# Fitting a helical minibinder to the loops of a DUF2513 protein

The site on this DUF2513 domain-containing protein posed a mixed chemical problem. Built mostly from loops, it set hydrophobic side chains beside carboxylates and exposed backbone, so a binder had to cover the greasy parts without stranding polar groups away from water.

Target sequence: MRINMDLLRNILLDVADCPAPIVGNSHCFTYPQTSQAEINYHIYLLVNQGYLSGIDASSKTDPYYYLNIGLTLTGQSFLDSVSDDTVWKKTKSYMKEHAIELSFKAISFVATHISTT

Starting binder, 87 residues: SGLSPSELSERAEKRLKKKLRNLQEAVDKLKEKLKEGKNDQADEVKEMIKDILAFFKRNQKRFKDNPELVKEMKKLEKEFKEVLKKL

Co-folded model of the target and the binder:
């Protein structure tokens, strides 16, 4: 399954904006024209990176399912570097233009460079 | 003019019902996880359930005049307690 940069950012923004202290689960996230399987996979990538916390409740019938999803301190720092829409557009354009391999480190590095110039 | 007391109560009840649907899904997933013999993060699950049970106690008092919501919360409370016993 291919990584969608916009989906990664949208999930982080929604977790950051959630006012409820009570269990957010993987199925609470829905986006237009985006399958739940793709959403769940991207939540897994963010949890595995340490940007989100969560209790792994994955099963054979519903892989990549998490309970009690929250934003970690390192996830908040990453989100801060990519939260501005103008910075985000420039980050995506820069990485595409320069054929930069997609990684969380590369995204953060490019976004931070753009924000400081 | 602003919202009446009855309109504020209806909004609070709608928010609670949405949270109860999410908590029902959560307990169903925990039961499935246990059925598959997966007990990783058991301490985190126990702490989450303790927070959820406290949430039910607070809201059972807060919404005492809505017996349908109280009944739903007590049903979920029982289900989370059953999971907790198996951890």
């Amino acid at each position: 399954m291919r990584i969608n940069m916009d989906l990664l950012r949208n999930i982080l923004l929604d977790v950051a904006d959630c006012p409820a202290p009570i269990v957010g689960n993987s199925h609470c996230f829905t986006y237009p024209q985006t399958s739940q399987a793709e959403i769940n996979y991207h939540i897994y990538l963010l949890v595995n990176q340490g940007y989100l916390s969560g209790i792994d409740a994955s099963s054979k019938t519903d892989p990549y399912y998490y309970l009690n999803i929250g934003l970690t301190l390192t996830g908040q720092s990453f989100l801060d570097s990519v939260s501005d829409d103008t910075v985000w557009k420039k980050t995506k354009s820069y990485m595409k233009e320069h054929a930069i391999e997609l990684s969380f480190k590369a995204i953060s590095f490019v976004a931070t460079h753009i924000s400081t110039t | 003019s602003g919202l009446s007391p009855s309109e504020l109560s209806e909004r609070a009840e709608k928010r609670l019902k949405k949270k109860l649907r999410n908590l029902q899904e959560a307990v169903d997933k925990l039961k499935e996880k246990l059925k598959e013999g997966k007990n990783d993060q058991a301490d985190e699950v126990k702490e989450m359930i303790k927070d959820i049970l406290a949430f039910f106690k607070r809201n059972q008092k807060r919404f005492k005049d809505n017996p349908e919501l109280v009944k739903e919360m007590k049903k979920l409370e029982k289900e989370f307690k059953e999971v907790l016993k198996k951890l």

The binder approached with two helices and their connecting loop. Every structure and binding outcome here came from computation, with no experimental measurement behind it. Each variant was built on and compared with the reference, the best design up to that point. Residues are the binder's unless assigned to the target.

## 1. p.Glu25Asp/p.Phe55Lys

Let's start with a mutation in each helix. Glu25 lay against target His27 and Tyr65 and hydrogen-bonded to both, while Phe55 touched target Ile22. The pair hurt predicted binding and was dropped. Asp25 kept the same partners, but Lys55 found none, so the lost hydrophobic contact was the likelier cause.

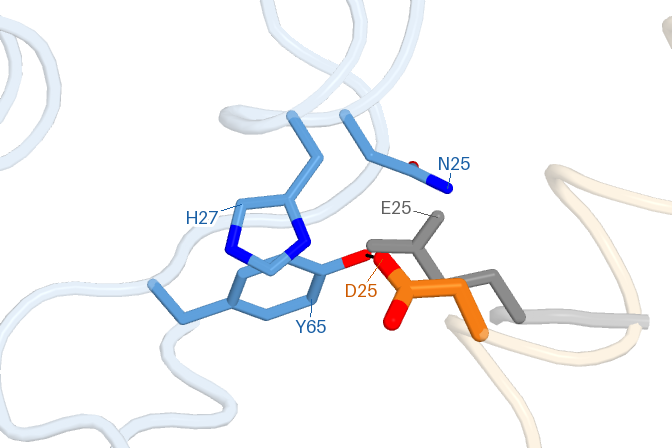
p.Glu25Asp near target Asn25, His27 and Tyr65, with the old side chain gray, the new one orange and target residues blue. Throughout, dashed lines are the polar contacts of just the one model drawn; the description keeps to bonds found in a majority of the models.

## 2. p.Glu36Ala/p.Met48Phe

Glu36, in the first helix, touched target Ser59, and Met48, in the second, covered target Val23, Ile55, Leu67 and Asn68. The variant's predicted affinity was higher, and it became the reference. Phe48 kept all those partners but Val23, while Ala36 and nearby Glu32 let go of target Ser59. A rigid ring plausibly suited the largely hydrophobic patch, though removing an acid near an acidic target loop may also have helped.

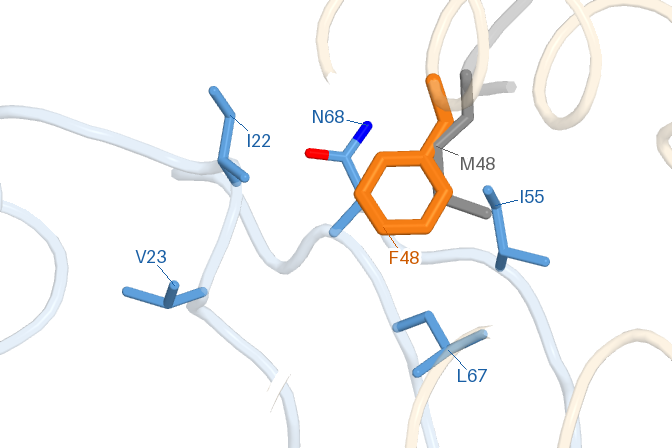
p.Met48Phe among target Ile22, Val23, Ile55, Leu67 and Asn68.

## 3. p.Ser6Gly/p.Lys33Arg

In the first helix, Ser6 had no lasting target contact, and Lys33 hydrogen-bonded to the backbone of target Asp56. In the presence of these mutations, modelled binding appeared essentially unaffected, and the reference stood. Arg33 kept the bond and also leaned on target Ile55 and Ala57, extra contact that brought no evident net gain.

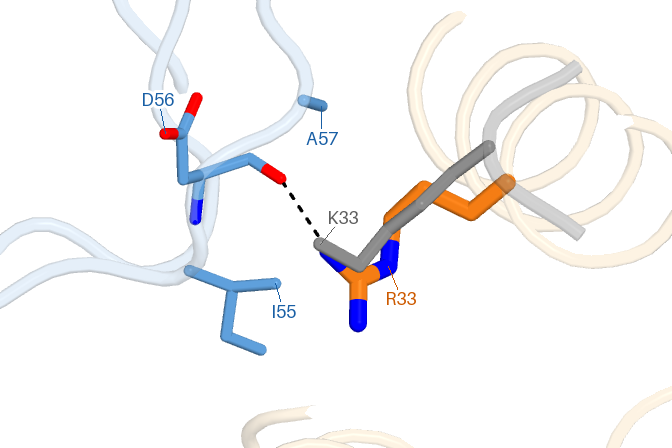
p.Lys33Arg beside target Ile55, Asp56 and Ala57.

## 4. p.Leu30Tyr/p.Val45Ile

Leu30, in the first helix, rested on target Leu67, and Val45, in the second, on target Ile55. For predicted binding, the pair was very harmful and was discarded. The binder could no longer be placed reliably. A bulky phenol may have crowded the interface, but there were no trustworthy contacts to confirm it.

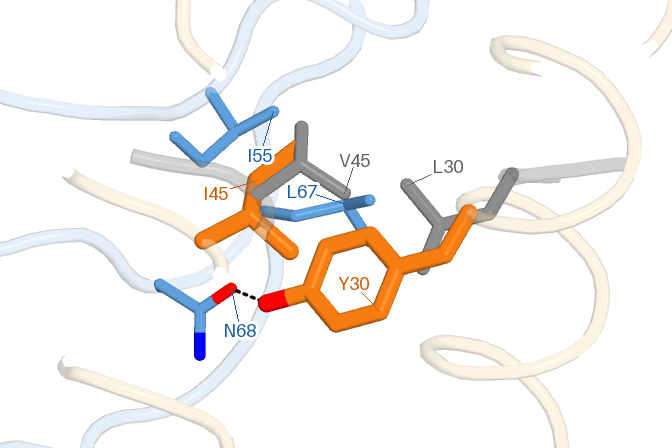
p.Leu30Tyr/p.Val45Ile with target Ile55, Leu67 and Asn68.

## 5. p.Leu23Pro/p.Glu25Phe

Leu23 only grazed target Ile22, while Glu25 hydrogen-bonded to target His27 and Tyr65. With these first-helix mutations, the binder was expected to bind less avidly, so neither was kept. Pro23 met target Ile22 and Val23, but Phe25 touched only target His27 and offered no hydrogen bonds. That loss could have been responsible, as could proline's tendency to disrupt a helix.

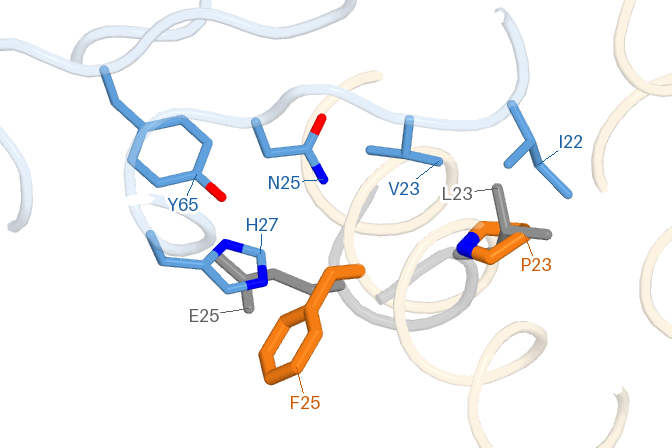
p.Leu23Pro/p.Glu25Phe near target Ile22, Val23, His27 and Tyr65.

## 6. p.Leu34Val/p.Lys38Arg

Leu34, late in the first helix, had no regular target partner, and Lys38, in the loop, hydrogen-bonded to the backbone of target Ser58. The mutations made the modelled binder neither appreciably tighter nor looser, leaving the reference unchanged. Arg38 kept that bond and added a backbone hydrogen bond and a salt bridge to target Asp56. Valine, a poor helix former, may have offset any gain.

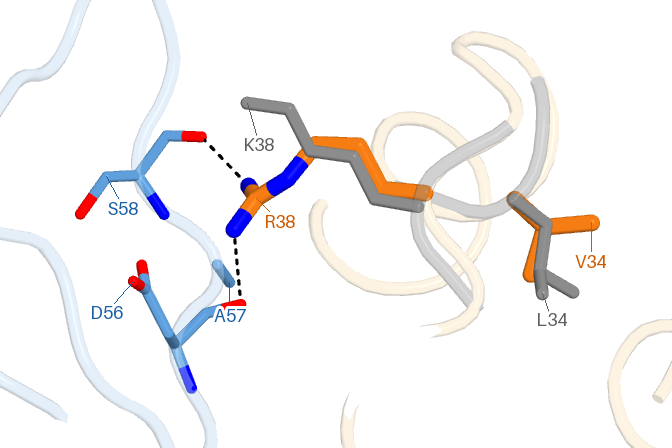
p.Leu34Val/p.Lys38Arg with target Asp56, Ala57 and Ser58.

## 7. p.Phe48Gln/p.Asp51Glu

Let's turn to the second helix, where Phe48 covered target Ile55, Leu67 and Asn68, and Asp51 brushed target Ile22. These mutations hurt predicted binding badly and were rejected. No dependable complex emerged. An amide in place of the ring over a hydrophobic patch seemed a likelier cause than a slightly longer acid at the edge.

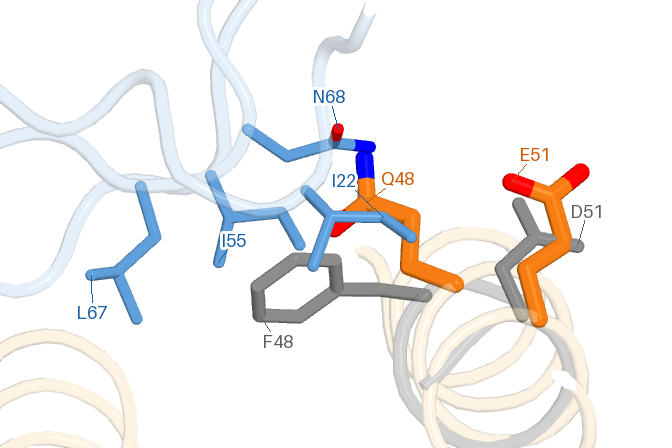
p.Phe48Gln/p.Asp51Glu, overlaid on the reference pose, with target Ile22, Ile55, Leu67 and Asn68.

## 8. p.Lys38Glu/p.Gln41Leu

Both loop residues hydrogen-bonded to the target's backbone, Lys38 at Ser58 and Gln41 at Gly54 and Asp56, and Gln41 also lay against target Ile55. The variant's computed affinity seemed far lower, and the reference was retained. Glu38 disengaged, and Leu41 merely skimmed target Ile55 and Asp56. Lys33 shifted its bond from target Asp56 to Ser58, and Glu25 lost its bond to target Tyr65. Leucine's inability to replace the amide's bonds probably mattered, and target Asp56 may have repelled Glu38.

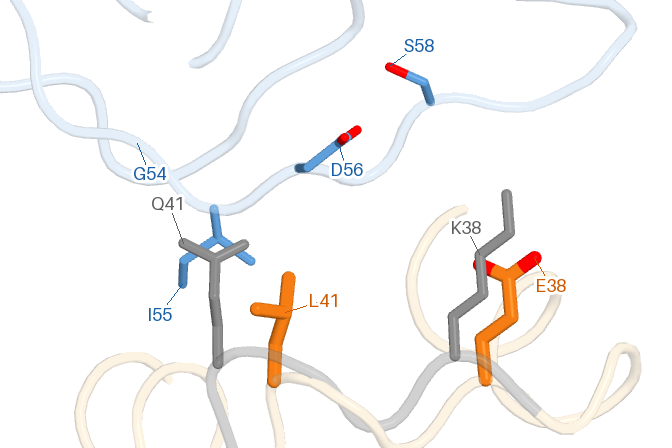
p.Lys38Glu/p.Gln41Leu beside target Gly54, Ile55, Asp56 and Ser58.

## 9. p.Glu25Leu/p.Gln41Glu

Glu25 held target His27 and Tyr65, and Gln41 the backbone of target Gly54 and Asp56. In the presence of this pair, modelled binding appeared greatly diminished, and it was set aside. The binder's placement became uncertain. Presumably Leu25 forfeited hydrogen bonds, while Glu41 traded a donor for a negative charge near target Asp56.

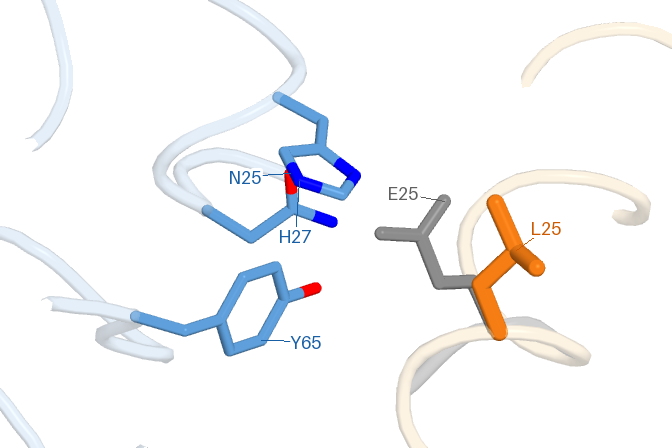
p.Glu25Leu, overlaid on the reference pose, with target Asn25, His27 and Tyr65.

## 10. p.Leu30Lys/p.Glu44Lys

Leu30 contacted target Leu67, and Glu44, in the second helix, lay along target Ile55. For predicted binding, the two lysines were severely harmful and went no further. No convincing bound arrangement was found. The cost of burying a charge against target Leu67 was one plausible explanation, though Lys44 could have contributed.

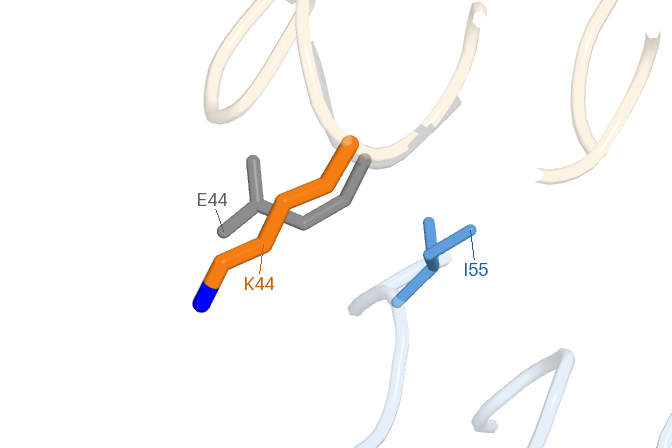
p.Glu44Lys, overlaid on the reference pose, beside target Ile55.

## 11. p.Lys29Glu/p.Phe55Asp

Lys29, in the first helix, formed a salt bridge with target Asp62 and lay across target Tyr65 and Leu67. Phe55 touched target Ile22. With acids at both positions, the binder was predicted to bind far less avidly, and the reference stayed. Its docking was unresolved, but Glu29 would likely have repelled target Asp62, and Asp55 made a poor partner for isoleucine.

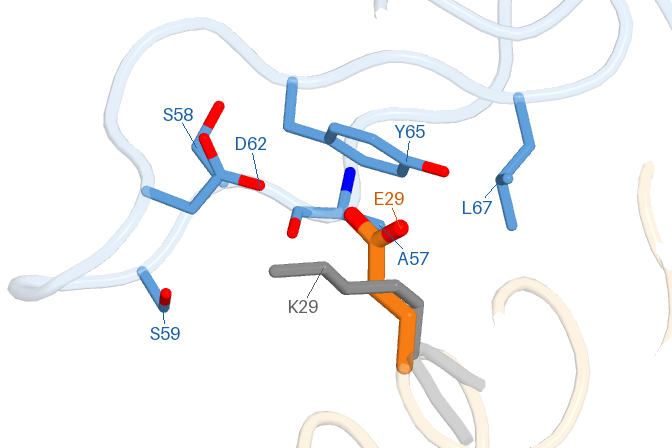
p.Lys29Glu, overlaid on the reference pose, near target Asp62, Tyr65 and Leu67.

## 12. p.Lys38Arg/p.Val45Ile

Lys38 bonded to the backbone of target Ser58, and Val45 sat on target Ile55. Together the mutations made a tighter predicted binder, which became the reference. Arg38 again added its backbone bond and salt bridge to target Asp56, while Ile45 stayed on target Ile55 with one more carbon. Either or both could have helped, since neither was tried alone. In hindsight, Tyr30 looked the likelier problem in variant 4.

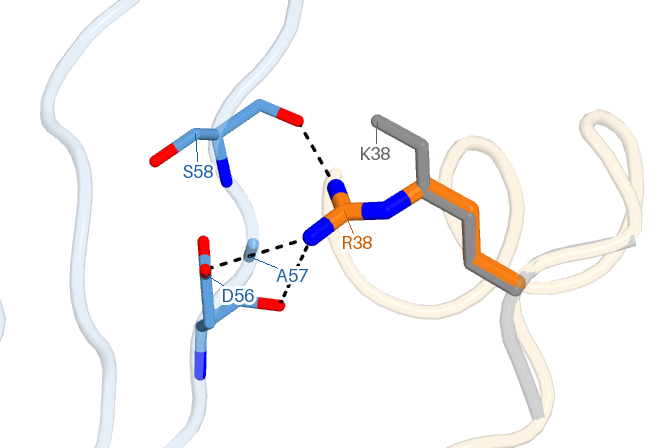
p.Lys38Arg beside target Asp56, Ala57 and Ser58.

## 13. p.Asn22Ser/p.Ala26Leu

Let's consider the first helix again, where Asn22 rested on target Cys28 and Ala26 scarcely reached target Leu67. The mutations greatly hurt computed binding and were dropped. Ser22 only brushed target Asn25. Leu26 engaged target Leu67, but Phe48 lost that partner and Glu25 no longer lay against target Tyr65, although Glu44 gained contact with target Ile55. The leucine may have wedged its neighbours aside.

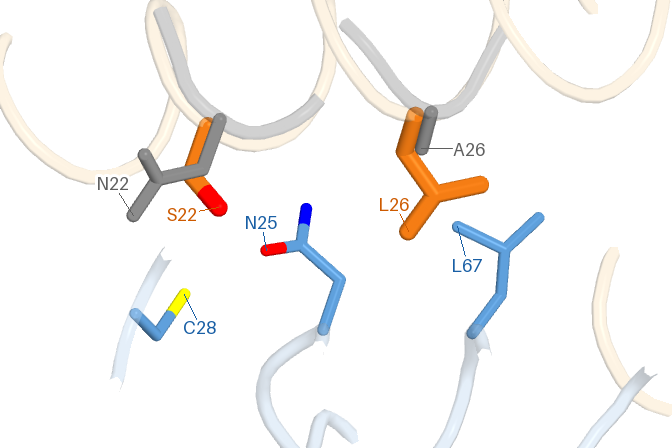
p.Asn22Ser/p.Ala26Leu with target Asn25, Cys28 and Leu67.

## 14. p.Ser9Arg/p.Lys35Arg

Neither Ser9 nor Lys35, both in the first helix, consistently touched the target. The variant's predicted affinity seemed about the same as that of the reference, which was kept. Neither arginine found a partner, so the added charge probably just faced solvent.

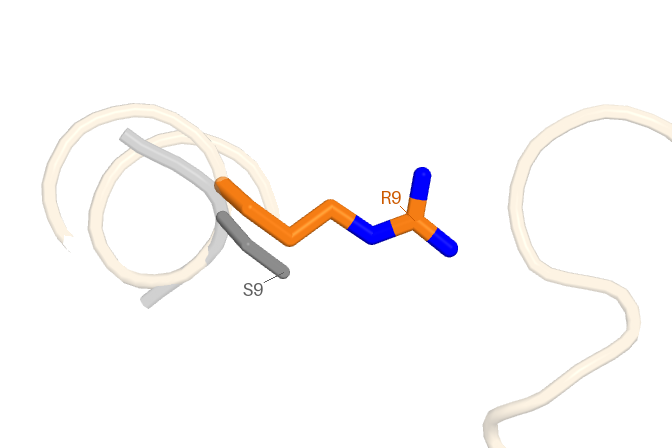
p.Ser9Arg, with no target residue near enough to be drawn.

## 15. p.Leu30Val/p.Gln41Phe

Leu30 met target Leu67, while Gln41 bridged the backbone of target Gly54 and Asp56. In the presence of these mutations, predicted binding appeared sharply diminished, and the reference held. The model settled on no reliable orientation. Valine may have been too short to reach, and a phenyl ring could not have supplied glutamine's hydrogen bonds.

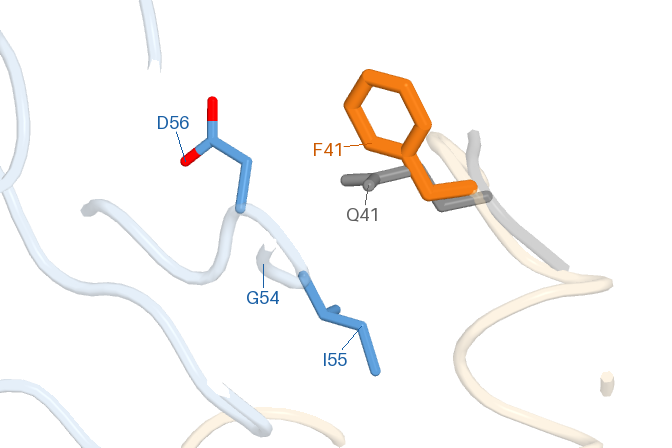
p.Gln41Phe, overlaid on the reference pose, with target Gly54, Ile55 and Asp56.

## 16. p.Lys33Met/p.Phe48Leu

Lys33 bonded to the backbone of target Asp56, and Phe48 spanned target Ile55, Leu67 and Asn68. For modelled binding, the pair was very harmful and was not adopted. Met33 touched target Ala57 but made no bond, Leu48 missed target Leu67, and Gln41 lost its bond to target Gly54. Glu44 picked up target Ile55, which apparently could not make up for weaker backbone anchoring and a smaller hydrophobic cover.

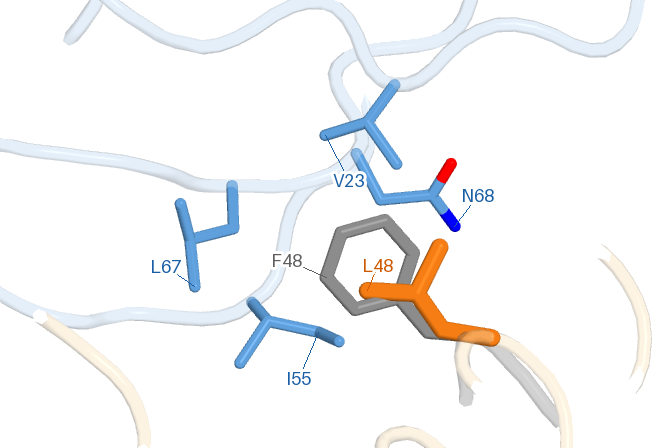
p.Phe48Leu among target Val23, Ile55, Leu67 and Asn68.

## 17. p.Lys29Asn/p.Glu44Asp

Lys29 paired with target Asp62 and lay on target Tyr65, while Glu44 only grazed target Gly54 and Ile55. With both shortened, the binder was expected to bind much less avidly, and the reference remained. Asn29 still touched target Tyr65, but the salt bridge disappeared, as did Glu25's bond to that tyrosine. These losses probably outweighed the new contacts of Asp44 with target Ile55 and Glu32 with target Ser59.

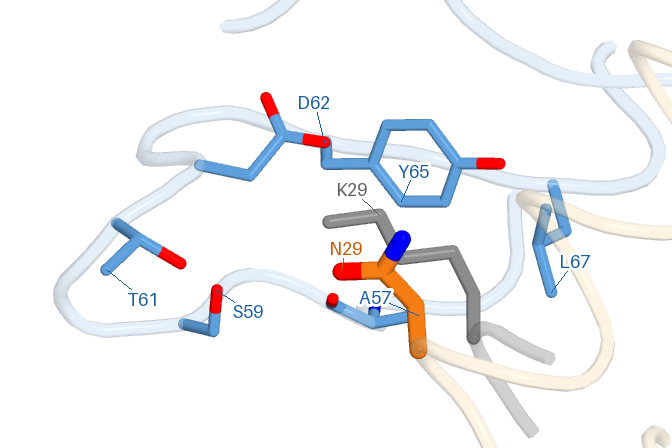
p.Lys29Asn near target Ser59, Asp62, Tyr65 and Leu67.

## The final design and what the target asked of it

Variant 12 was the best overall, carrying p.Glu36Ala/p.Lys38Arg/p.Val45Ile/p.Met48Phe. Its predicted binding was far better than that of the starting design, and its interface was modelled with confidence.

Final sequence: SGLSPSELSERAEKRLKKKLRNLQEAVDKLKEKLKAGRNDQADEIKEFIKDILAFFKRNQKRFKDNPELVKEMKKLEKEFKEVLKKL

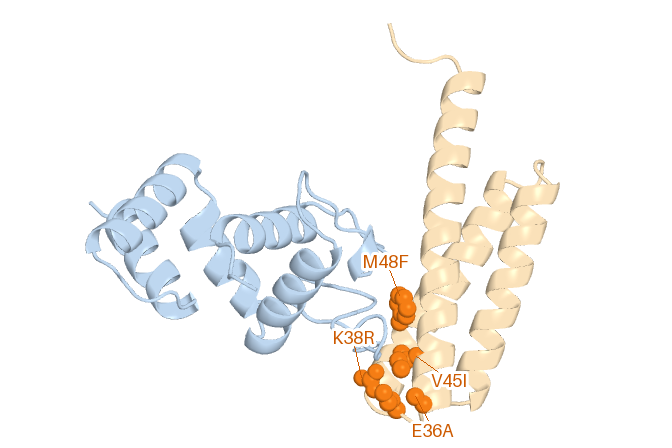
The whole final complex, with the target pale blue, the binder pale orange and side chains that differ from the start as orange spheres.

Because mutations came in pairs, preferences at single positions remained inferences. The predictions favored a well-fitted hydrophobic cover for target Ile55 and Leu67, with an aromatic ring at 48, leucine at 30 and a branched aliphatic residue at 45. Around it they favored hydrogen bonds to the target's loop backbone from Lys33, Arg38 and the neutral amide of Gln41. Long basic side chains at 29 and 38 suited target Asp62 and Asp56, respectively. Glu25 supplied a carboxylate for target His27 and Tyr65, and Asn22 rested on target Cys28.

The predictions disfavored variants that put acids at 29, 38 or 41, stripped hydrogen bonding from 25, 33 or 41, added bulk at 26 or 30, or placed polar groups at 30, 48 or 55. Arginines away from the interface, at 9 and 35, offered no predicted benefit.